The target is a DprA winged helix domain-containing protein from unclassified Acidobacteriota, possibly just one domain of it: MQAEKPEAEQRNLLVAAALNGSEKKLYELLNTEEPLVIDDIVERSGLNSSEVLATLFTLEMKGIIRQLPGKQFSKVLL

The starting binder is an antibody Fv, with VH and VL each numbered sequentially: VH: QVQLQESGPGLVAPSQSLSITCTVSGFSLTSYRVNWVRQPPGKGLEWLGMIMASGGTVYNSALKSRLSISKDNSKSQVFLKMNSLHTDDTARYYCARLVQFYLDYWGQGTTVTVSS VL: DIVLTQSPASLSASVGETVTITCRASGNINNTLAWYQQKQGKSPQLLVYYASRLADGVPSRFSGSGSGTQYSLKINSLQPDDFGSYYCQHIDNTLTFGGGTKLEIK

Predicted structure:
């Protein structure tokens, strides 16, 4: 039985509700299981690369995403 | 289980430098952020700065010119250095882990007295 | 930068009383507010997150509320263990604490 999904999903909704436009857009593109490289994030978001980098920095500072080797990013595991 | 523990010099003379080490266990510094917070005797909490999992740093703007935060991921250690000490820098110094906007685990703190 | 203003700065109360302390933000913080409890001689501990959610193990006599710029922590039926200091906190481009509220036994 996979009863733990509701807790993680609720945490994700709380985080997303606390974020503004670009922050929320990038947060919702990411996931905990499959990290994305910066180039994919730029392509999928439609934001320019400087805006993506600045937004990822802010999200990392807030402790809701993490950077992995190879310039990859994912949501923080709970 | 997550733990943080500060280790510092205790007593330091004015104009010298302060170095404090935060040793962590139960989590990886490559995945989590660590913050430094101080508390002068009888006063409130003051955020000093943060080192992110990526190694990036953010500092309290009032103290930025005197602060340096670094880490050694393989030793699970975060370092705080503060230059040009004043007696007003006398405080209990904490390290704390940040997760999702909030400081969920704190060290027990180490007291630093700046006195001649 | 967001400034957090706590009131009162200190408060005396008896065991069994209900108290409310407040935290006002200089701008909308979208419920990204935490409360910390610091007992005498101890490290701060997370008490409330997302303005109203209790951290694990926190008794239900604690409750957080508010939105926008106005937030409160309410403690029902004060126990001896509740005396100490309380801090609110927000993070955006910097991490900011309120000035604190010292809760003392009357």
């Amino acid at each position: 039985m996979q009863a733990e999904k509701p807790e993680a999903e609720q945490r994700n909704l709380l985080v997303a509700a606390a974020l503004n436009g670009s922050e929320k857009k990038l947060y919702e593109l990411l996931n905990t299981e499959e990290p994305l490289v910066i180039d994919d994030i730029v392509e999928r978001s439609g934001l320019n690369s400087s805006e993506v980098l600045a937004t990822l920095f802010t999200l990392e500072m807030k402790g809701i995403i993490r950077q992995l080797p190879g310039k990859q990013f994912s949501k923080v595991l709970l | 289980q997550v733990q943080l523990q500060e280790s510092g010099p205790g007593l330091v003379a004015p104009s010298q430098s302060l170095s404090i080490t935060c040793t962590v266990s139960g989590f990886s510094l490559t995945s989590y952020r660590v913050n430094w917070v101080r508390q002068p005797p009888g006063k409130g909490l003051e955020w000093l700065g943060m080192i992110m999992a990526s190694g990036g740093t953010v500092y309290n703007s009032a103290l930025k010119s005197r602060l340096s935060i670094s880490k050694d991921n393989s030793k699970s250690q975060v370092f705080l250095k503060m230059n040009s000490l004043h007696t007003d820098d006398t405080a209990r110094y904490y390290c704390a882990r940040l997760v999702q906007f909030y400081l969920d685990y704190w060290g027990q703190g180490t007291t630093v007295t700046v006195s001649s | 930068d967001i400034v957090l203003t706590q009131s009162p700065a200190s408060l005396s109360a008896s065991v069994g009383e209900t108290v409310t302390i407040t935290c006002r933000a200089s701008g909308n913080i979208n419920n990204t507010l935490a409360w910390y409890q610091q007992k005498q001689g101890k490290s701060p501990q997370l008490l409330v997150y997302y303005a109203s959610r209790l951290a694990d193990g926190v008794p239900s006599r604690f409750s957080g509320s508010g939105s926008g710029t106005q937030y409160s922590l309410k403690i029902n039926s004060l126990q001896p263990d509740d005396f100490g200091s309380y801090y609110c906190q927000h993070i955006d481009n910097t991490l900011t604490f309120g000035g604190g509220t010292k809760l003392e036994i009357k």

The site spans two helical stretches of the target, one including Arg11, Leu14, Val15 and Ala18, the other Phe57, Glu60, Met61 and Lys62. Loop residues such as Gly63, Ile64 and Leu78 and the strand residue Gln67 also take part. All structures and outcomes here are computed predictions, not measurements. Each step mutates the best design so far, called the reference, and is judged against it.

We begin with glycine in place of VH Ser54, a CDR-H2 residue that hydrogen-bonds to target Glu60 and rests against Gln67. Grafting glycine onto the reference leaves its predicted grip about the same, so serine stays. Gly54 makes no lasting contact, which suggests that the serine's bonds add little, perhaps because water competes for them.

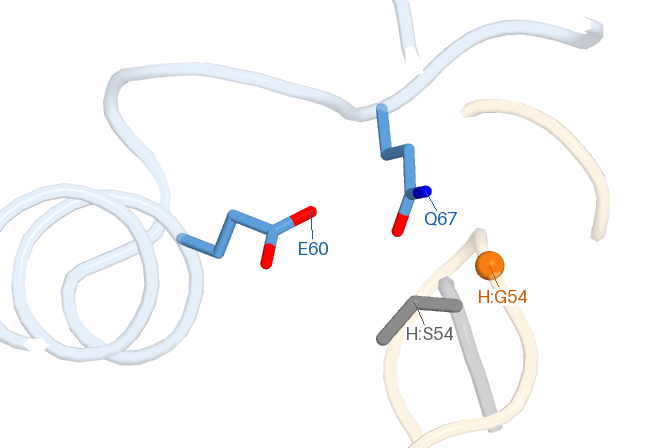
Glycine in place of VH Ser54 near target Glu60 and Gln67, with the old side chain gray, the new residue orange and the target blue. Throughout, dashed lines are the polar contacts of just the one model drawn; the text counts only contacts that most of the models share.

The next step puts methionine in place of VH Val58 and tryptophan in place of VH Gln100. Val58 touches target Phe57 and Met61, while Gln100 touches Ile64 and Leu78 and shares a backbone hydrogen bond with Gly63. The pair is evaluated for binding, and the computed call is strongly unfavorable. No reliable bound arrangement emerges. The larger side chains may crowd the interface, but neither can be blamed alone.

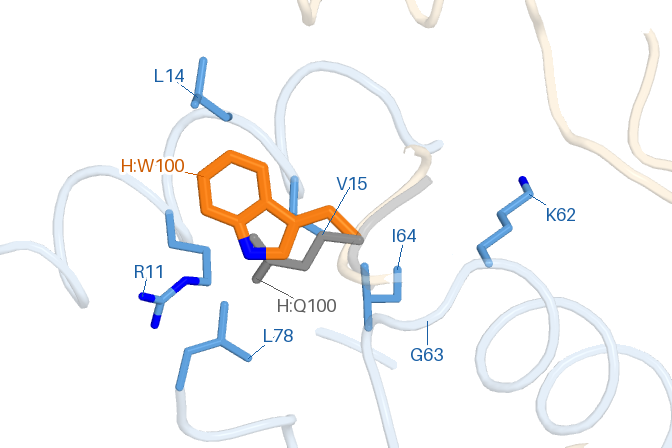
Tryptophan in place of VH Gln100, with target Arg11, Gly63, Ile64 and Leu78.

Now consider histidine in place of VH Arg33 in CDR-H1. The arginine hydrogen-bonds to the target backbone at Glu60 and Ile65 and lies against Gly63. Predicted affinity improves over the reference, and His33 is carried forward. It keeps the bond to Glu60 and nestles against Glu60 and Met61, so a compact ring probably fits this helix better than a long, flexible chain. Elsewhere, VL Ile91 gains contact with target Lys62, and VH Ser54 loses its backbone bond to Glu60.

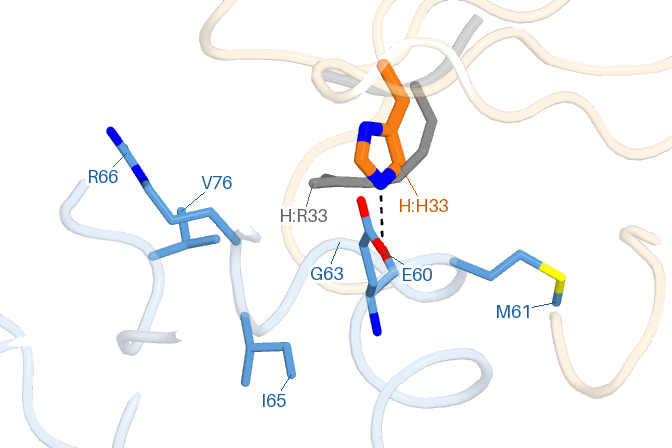
Histidine in place of VH Arg33, with target Glu60, Met61, Gly63 and Ile65.

Methionine then goes in place of VH Phe101 in CDR-H3. The phenylalanine sits among target Val15, Lys62 and Ile64, and its backbone bonds to that of Lys62. The thing to know about this mutation is that it greatly weakens the modelled interaction. The variant cannot be placed with confidence, possibly because a flexible chain cannot replace a broad, rigid ring.

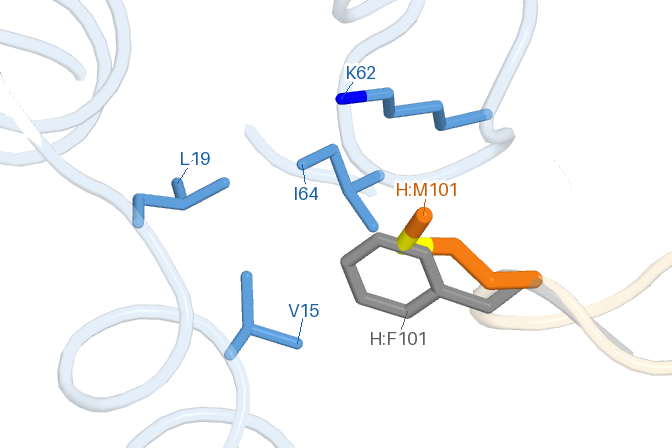
Methionine in place of VH Phe101, laid onto the reference pose beside target Val15, Leu19, Lys62 and Ile64.

Leucine in place of VH Phe101 presents a branched side chain where the ring meets target Val15, Lys62 and Ile64. Incorporating it is expected to reduce affinity sharply. Again no dependable complex appears, suggesting that being hydrophobic is not enough here.

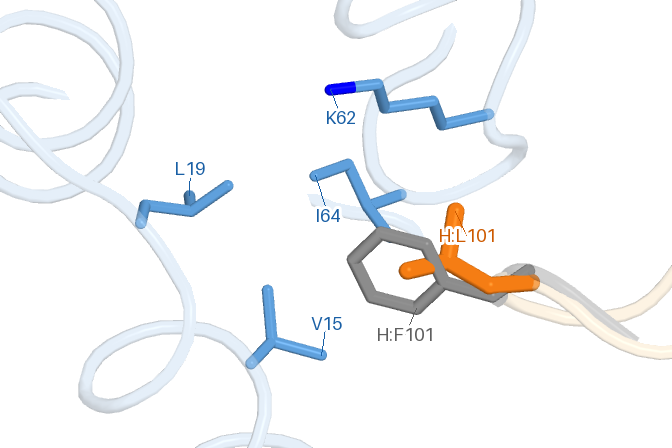
Leucine in place of VH Phe101, laid onto the reference pose beside target Val15, Leu19, Lys62 and Ile64.

Another step combines tyrosine in place of VH Val99, which touches target Leu78, with isoleucine in place of VL Asp92, which grazes Met61 and Lys62. Grafting both onto the reference greatly loosens its predicted grip. There is no trustworthy structure to explain why. Added bulk or the loss of a negative charge near target Lys62 could be responsible.

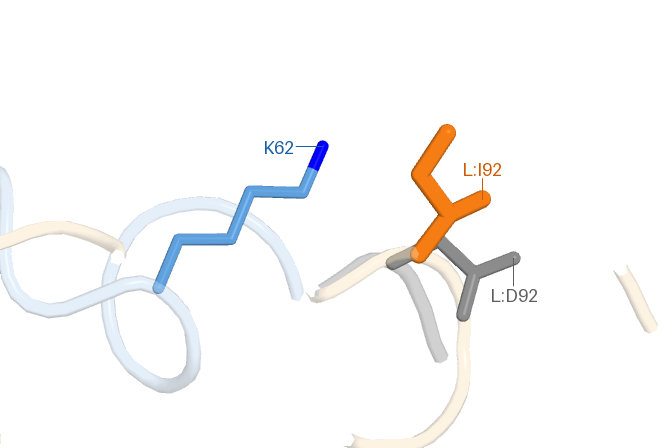
Isoleucine in place of VL Asp92, laid onto the reference pose beside target Lys62.

Next comes arginine in place of VH Gln100. In the current reference, the glutamine touches target Arg11, Ile64 and Leu78 and hydrogen-bonds to Arg11 and the Gly63 backbone. The computed call on binding is favorable, and Arg100 joins His33 in the reference.

The arginine lies along target Arg11 and Ile64 and bonds to the backbone of Leu78. VH Trp47 also gains contact with target Met61, and VH Phe101 with Leu19. Two positive charges now sit close together, but the longer reach and added packing apparently outweigh any repulsion from Arg11.

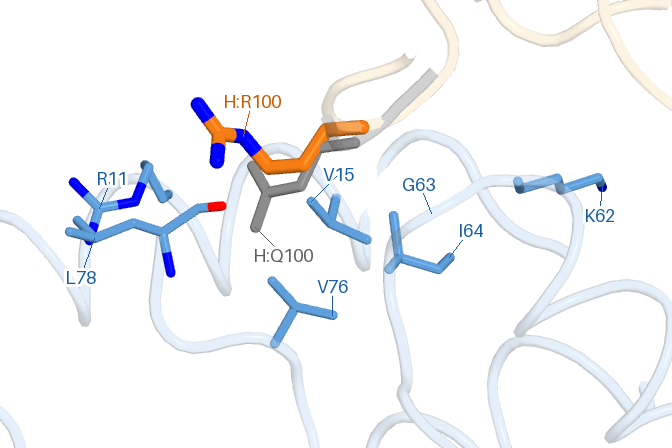
Arginine in place of VH Gln100, with target Arg11, Gly63, Ile64 and Leu78.

In CDR-L3, glutamate goes in place of VL Thr94, which only brushes target Met61. Predicted affinity shows no real departure from the reference, so threonine stays. Glutamate merely brushes Met61 too, and is probably too peripheral for its charge to matter.

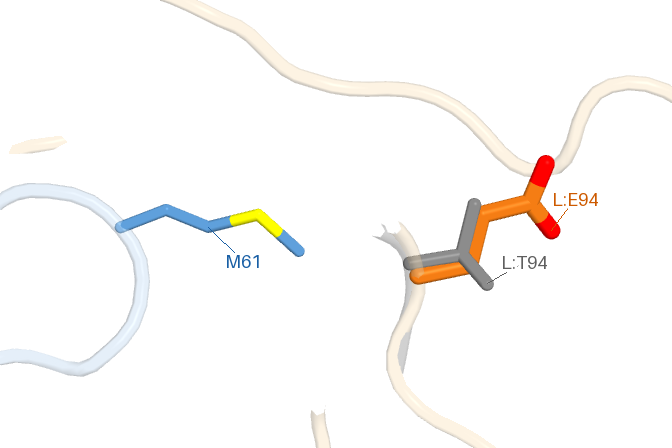
Glutamate in place of VL Thr94, with target Met61.

Back in CDR-H2, asparagine goes in place of VH Gly56 and alanine in place of VH Val58. The glycine has no regular partner, while the valine touches target Phe57 and Met61. The thing to know about this pair is that it strengthens the modelled interaction, and both mutations enter the reference.

Asn56 leans on target Phe57 and hydrogen-bonds to Glu60 and Gln67, as suits an amide that can both donate and accept. Ala58 keeps the valine's partners. VH Trp47 and VL Ile91 lose target Met61, and VH Phe101 loses Leu19. The new bonds plausibly outweigh these losses, though neither mutation is tested alone.

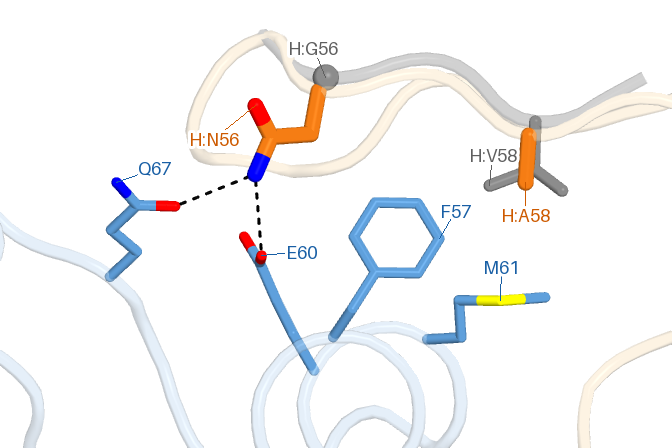
Asparagine in place of VH Gly56 and alanine in place of VH Val58, with target Phe57, Glu60, Met61 and Gln67.

Threonine in place of VH Phe101 brings a small polar side chain to the ring's spot among target Val15, Lys62 and Ile64. Incorporating it is predicted to reduce affinity. Thr101 keeps both the backbone bond and the contact with Lys62 but misses Val15 and Ile64, which likely explains the decline. Smaller rearrangements include target Ala18 passing from VL Thr32 to VL Tyr50.

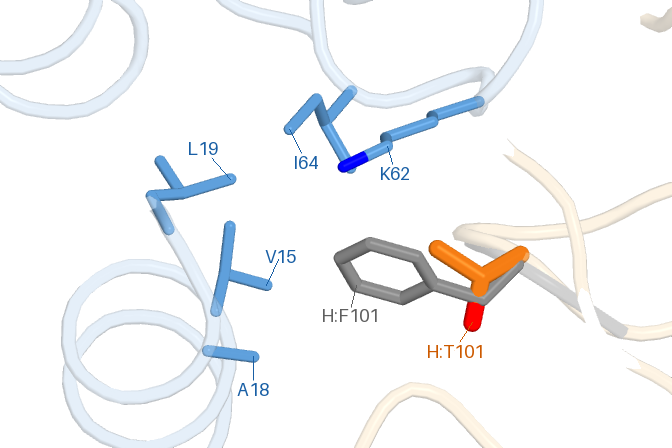
Threonine in place of VH Phe101, with target Val15, Lys62 and Ile64.

Tyrosine now goes in place of VH Leu98, which at this point only skims target Met61, Lys62 and Gly63. Grafting it onto the reference loosens the modelled grip. Tyr98 presses against Met61 and Lys62 and bonds to their backbones. However, VH Arg100 loses its packing with target Arg11 and its bond to Leu78, and VH Phe101 loses Val15. The local gain seems to come at the expense of the rest of CDR-H3.

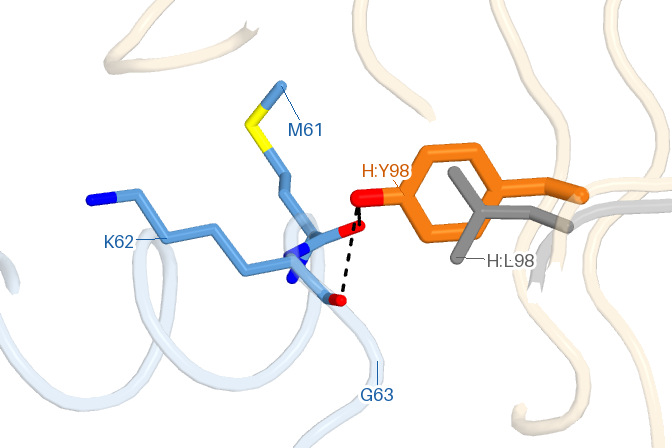
Tyrosine in place of VH Leu98, with target Met61, Lys62 and Gly63.

Leucine in place of VH Phe101 returns on the updated reference, where the ring still meets target Val15, Lys62 and Ile64. The computed call on binding is unfavorable. This time there is a structure to read: like threonine, leucine holds Lys62 but lets go of Val15 and Ile64. VH Arg100 also loses its packing with target Arg11 and trades its Leu78 bond for simple contact. The ring's span again appears to matter.

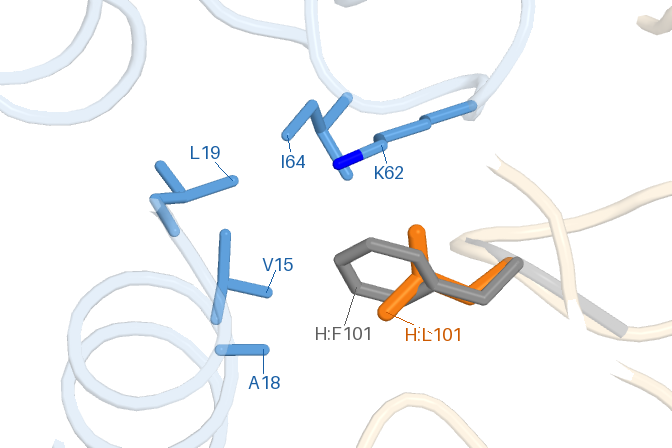
Leucine in place of VH Phe101, with target Val15, Ala18, Leu19, Lys62 and Ile64.

A CDR-L3 step puts tryptophan in place of VL Ile91, which touches target Lys62, and leucine in place of VL Thr94, at the edge of Met61. Predicted affinity declines steeply from the reference. Trp91 reaches both Met61 and Lys62, Leu94 has no stable contact, and VH Arg100 loses its packing with target Arg11, although VH Phe101 regains Leu19. The bulky indole may disturb CDR-H3, but the contacts do not explain so large a drop or separate the two mutations.

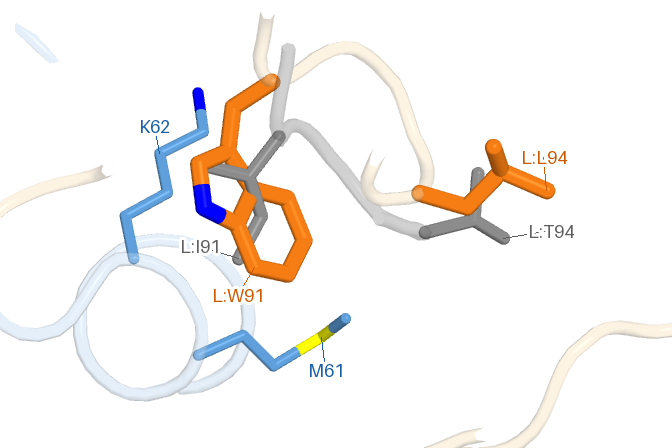
Tryptophan in place of VL Ile91 and leucine in place of VL Thr94, with target Met61 and Lys62.

Now take arginine in place of VH Asn56 together with asparagine in place of VH Thr57. Asn56 touches target Phe57 and bonds to Glu60 and Gln67, while Thr57 scarcely reaches Phe57. The thing to know about this pair is that it leaves the predicted interaction much as it is, so the reference stands. Arg56 keeps the same partners, now with a salt bridge to Glu60, and Asn57 remains marginal. The cost of ordering and desolvating arginine may cancel the bridge's benefit.

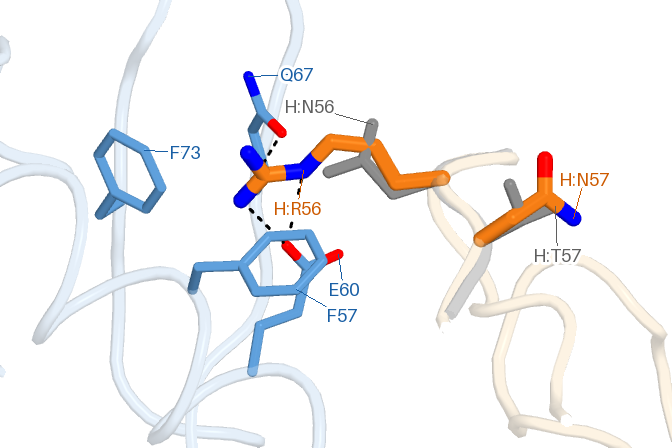
Arginine in place of VH Asn56 and asparagine in place of VH Thr57, with target Phe57, Glu60, Gln67 and Phe73.

In CDR-L2, serine goes in place of VL Arg53, which rests on target Leu14. Incorporating it is not expected to alter affinity appreciably, and arginine stays. Ser53 makes no persistent contact, a loss that may be tolerated because VL Tyr50 also covers Leu14.

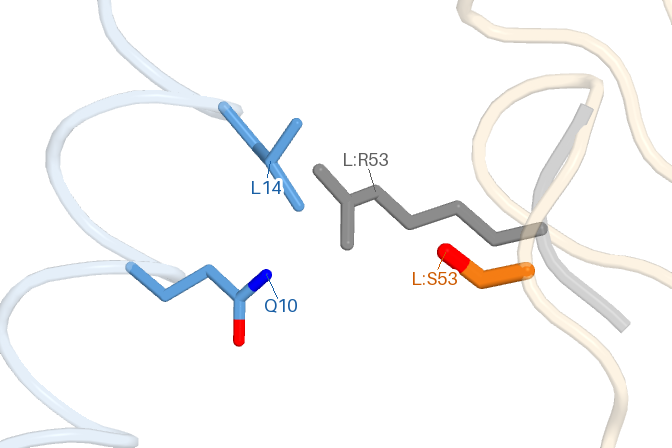
Serine in place of VL Arg53, with target Gln10 and Leu14.

The best design overall carries VH His33, Asn56, Ala58 and Arg100, with VL unchanged. Its interface is modelled with confidence, and it is predicted to bind far better than the start.

Its sequence is: VH: QVQLQESGPGLVAPSQSLSITCTVSGFSLTSYHVNWVRQPPGKGLEWLGMIMASGNTAYNSALKSRLSISKDNSKSQVFLKMNSLHTDDTARYYCARLVRFYLDYWGQGTTVTVSS VL: DIVLTQSPASLSASVGETVTITCRASGNINNTLAWYQQKQGKSPQLLVYYASRLADGVPSRFSGSGSGTQYSLKINSLQPDDFGSYYCQHIDNTLTFGGGTKLEIK

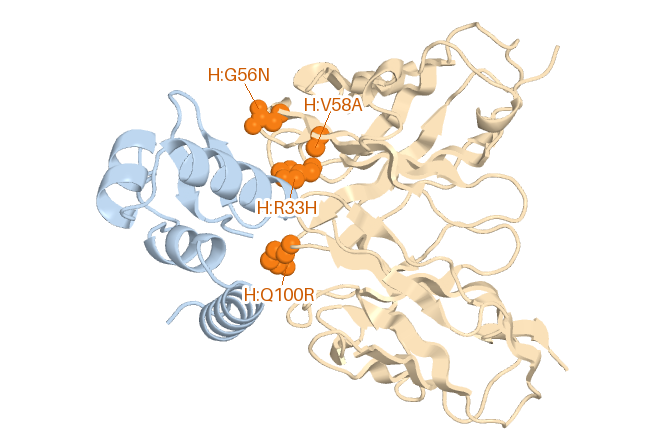
The whole final complex, with the target pale blue, the binder pale orange and the side chains that differ from the start as orange spheres.

Against this target, the predictions favor phenylalanine at VH 101, spanning target Val15, Lys62 and Ile64; methionine, leucine and threonine all fall short. Beside it, they favor a long hydrogen-bond donor, arginine, at VH 100 to reach the target's Leu78 backbone. Around target Phe57, Glu60 and Met61, they favor a compact polar ring at VH 33 and a hydrogen-bonding side chain at VH 56 paired with a small one at VH 58. VH Met50 and Met52 supply packing there, though neither is varied.

VH 54, VL 53 and VL 94 tolerate the mutations tried without benefit. The predictions argue against losing the Phe101 ring and against adding large aromatics at VH 98, 99 or 100 or VL 91, although only VH 98 is tested alone. Extra contacts appear to be worth little when they unseat those that CDR-H3 already makes.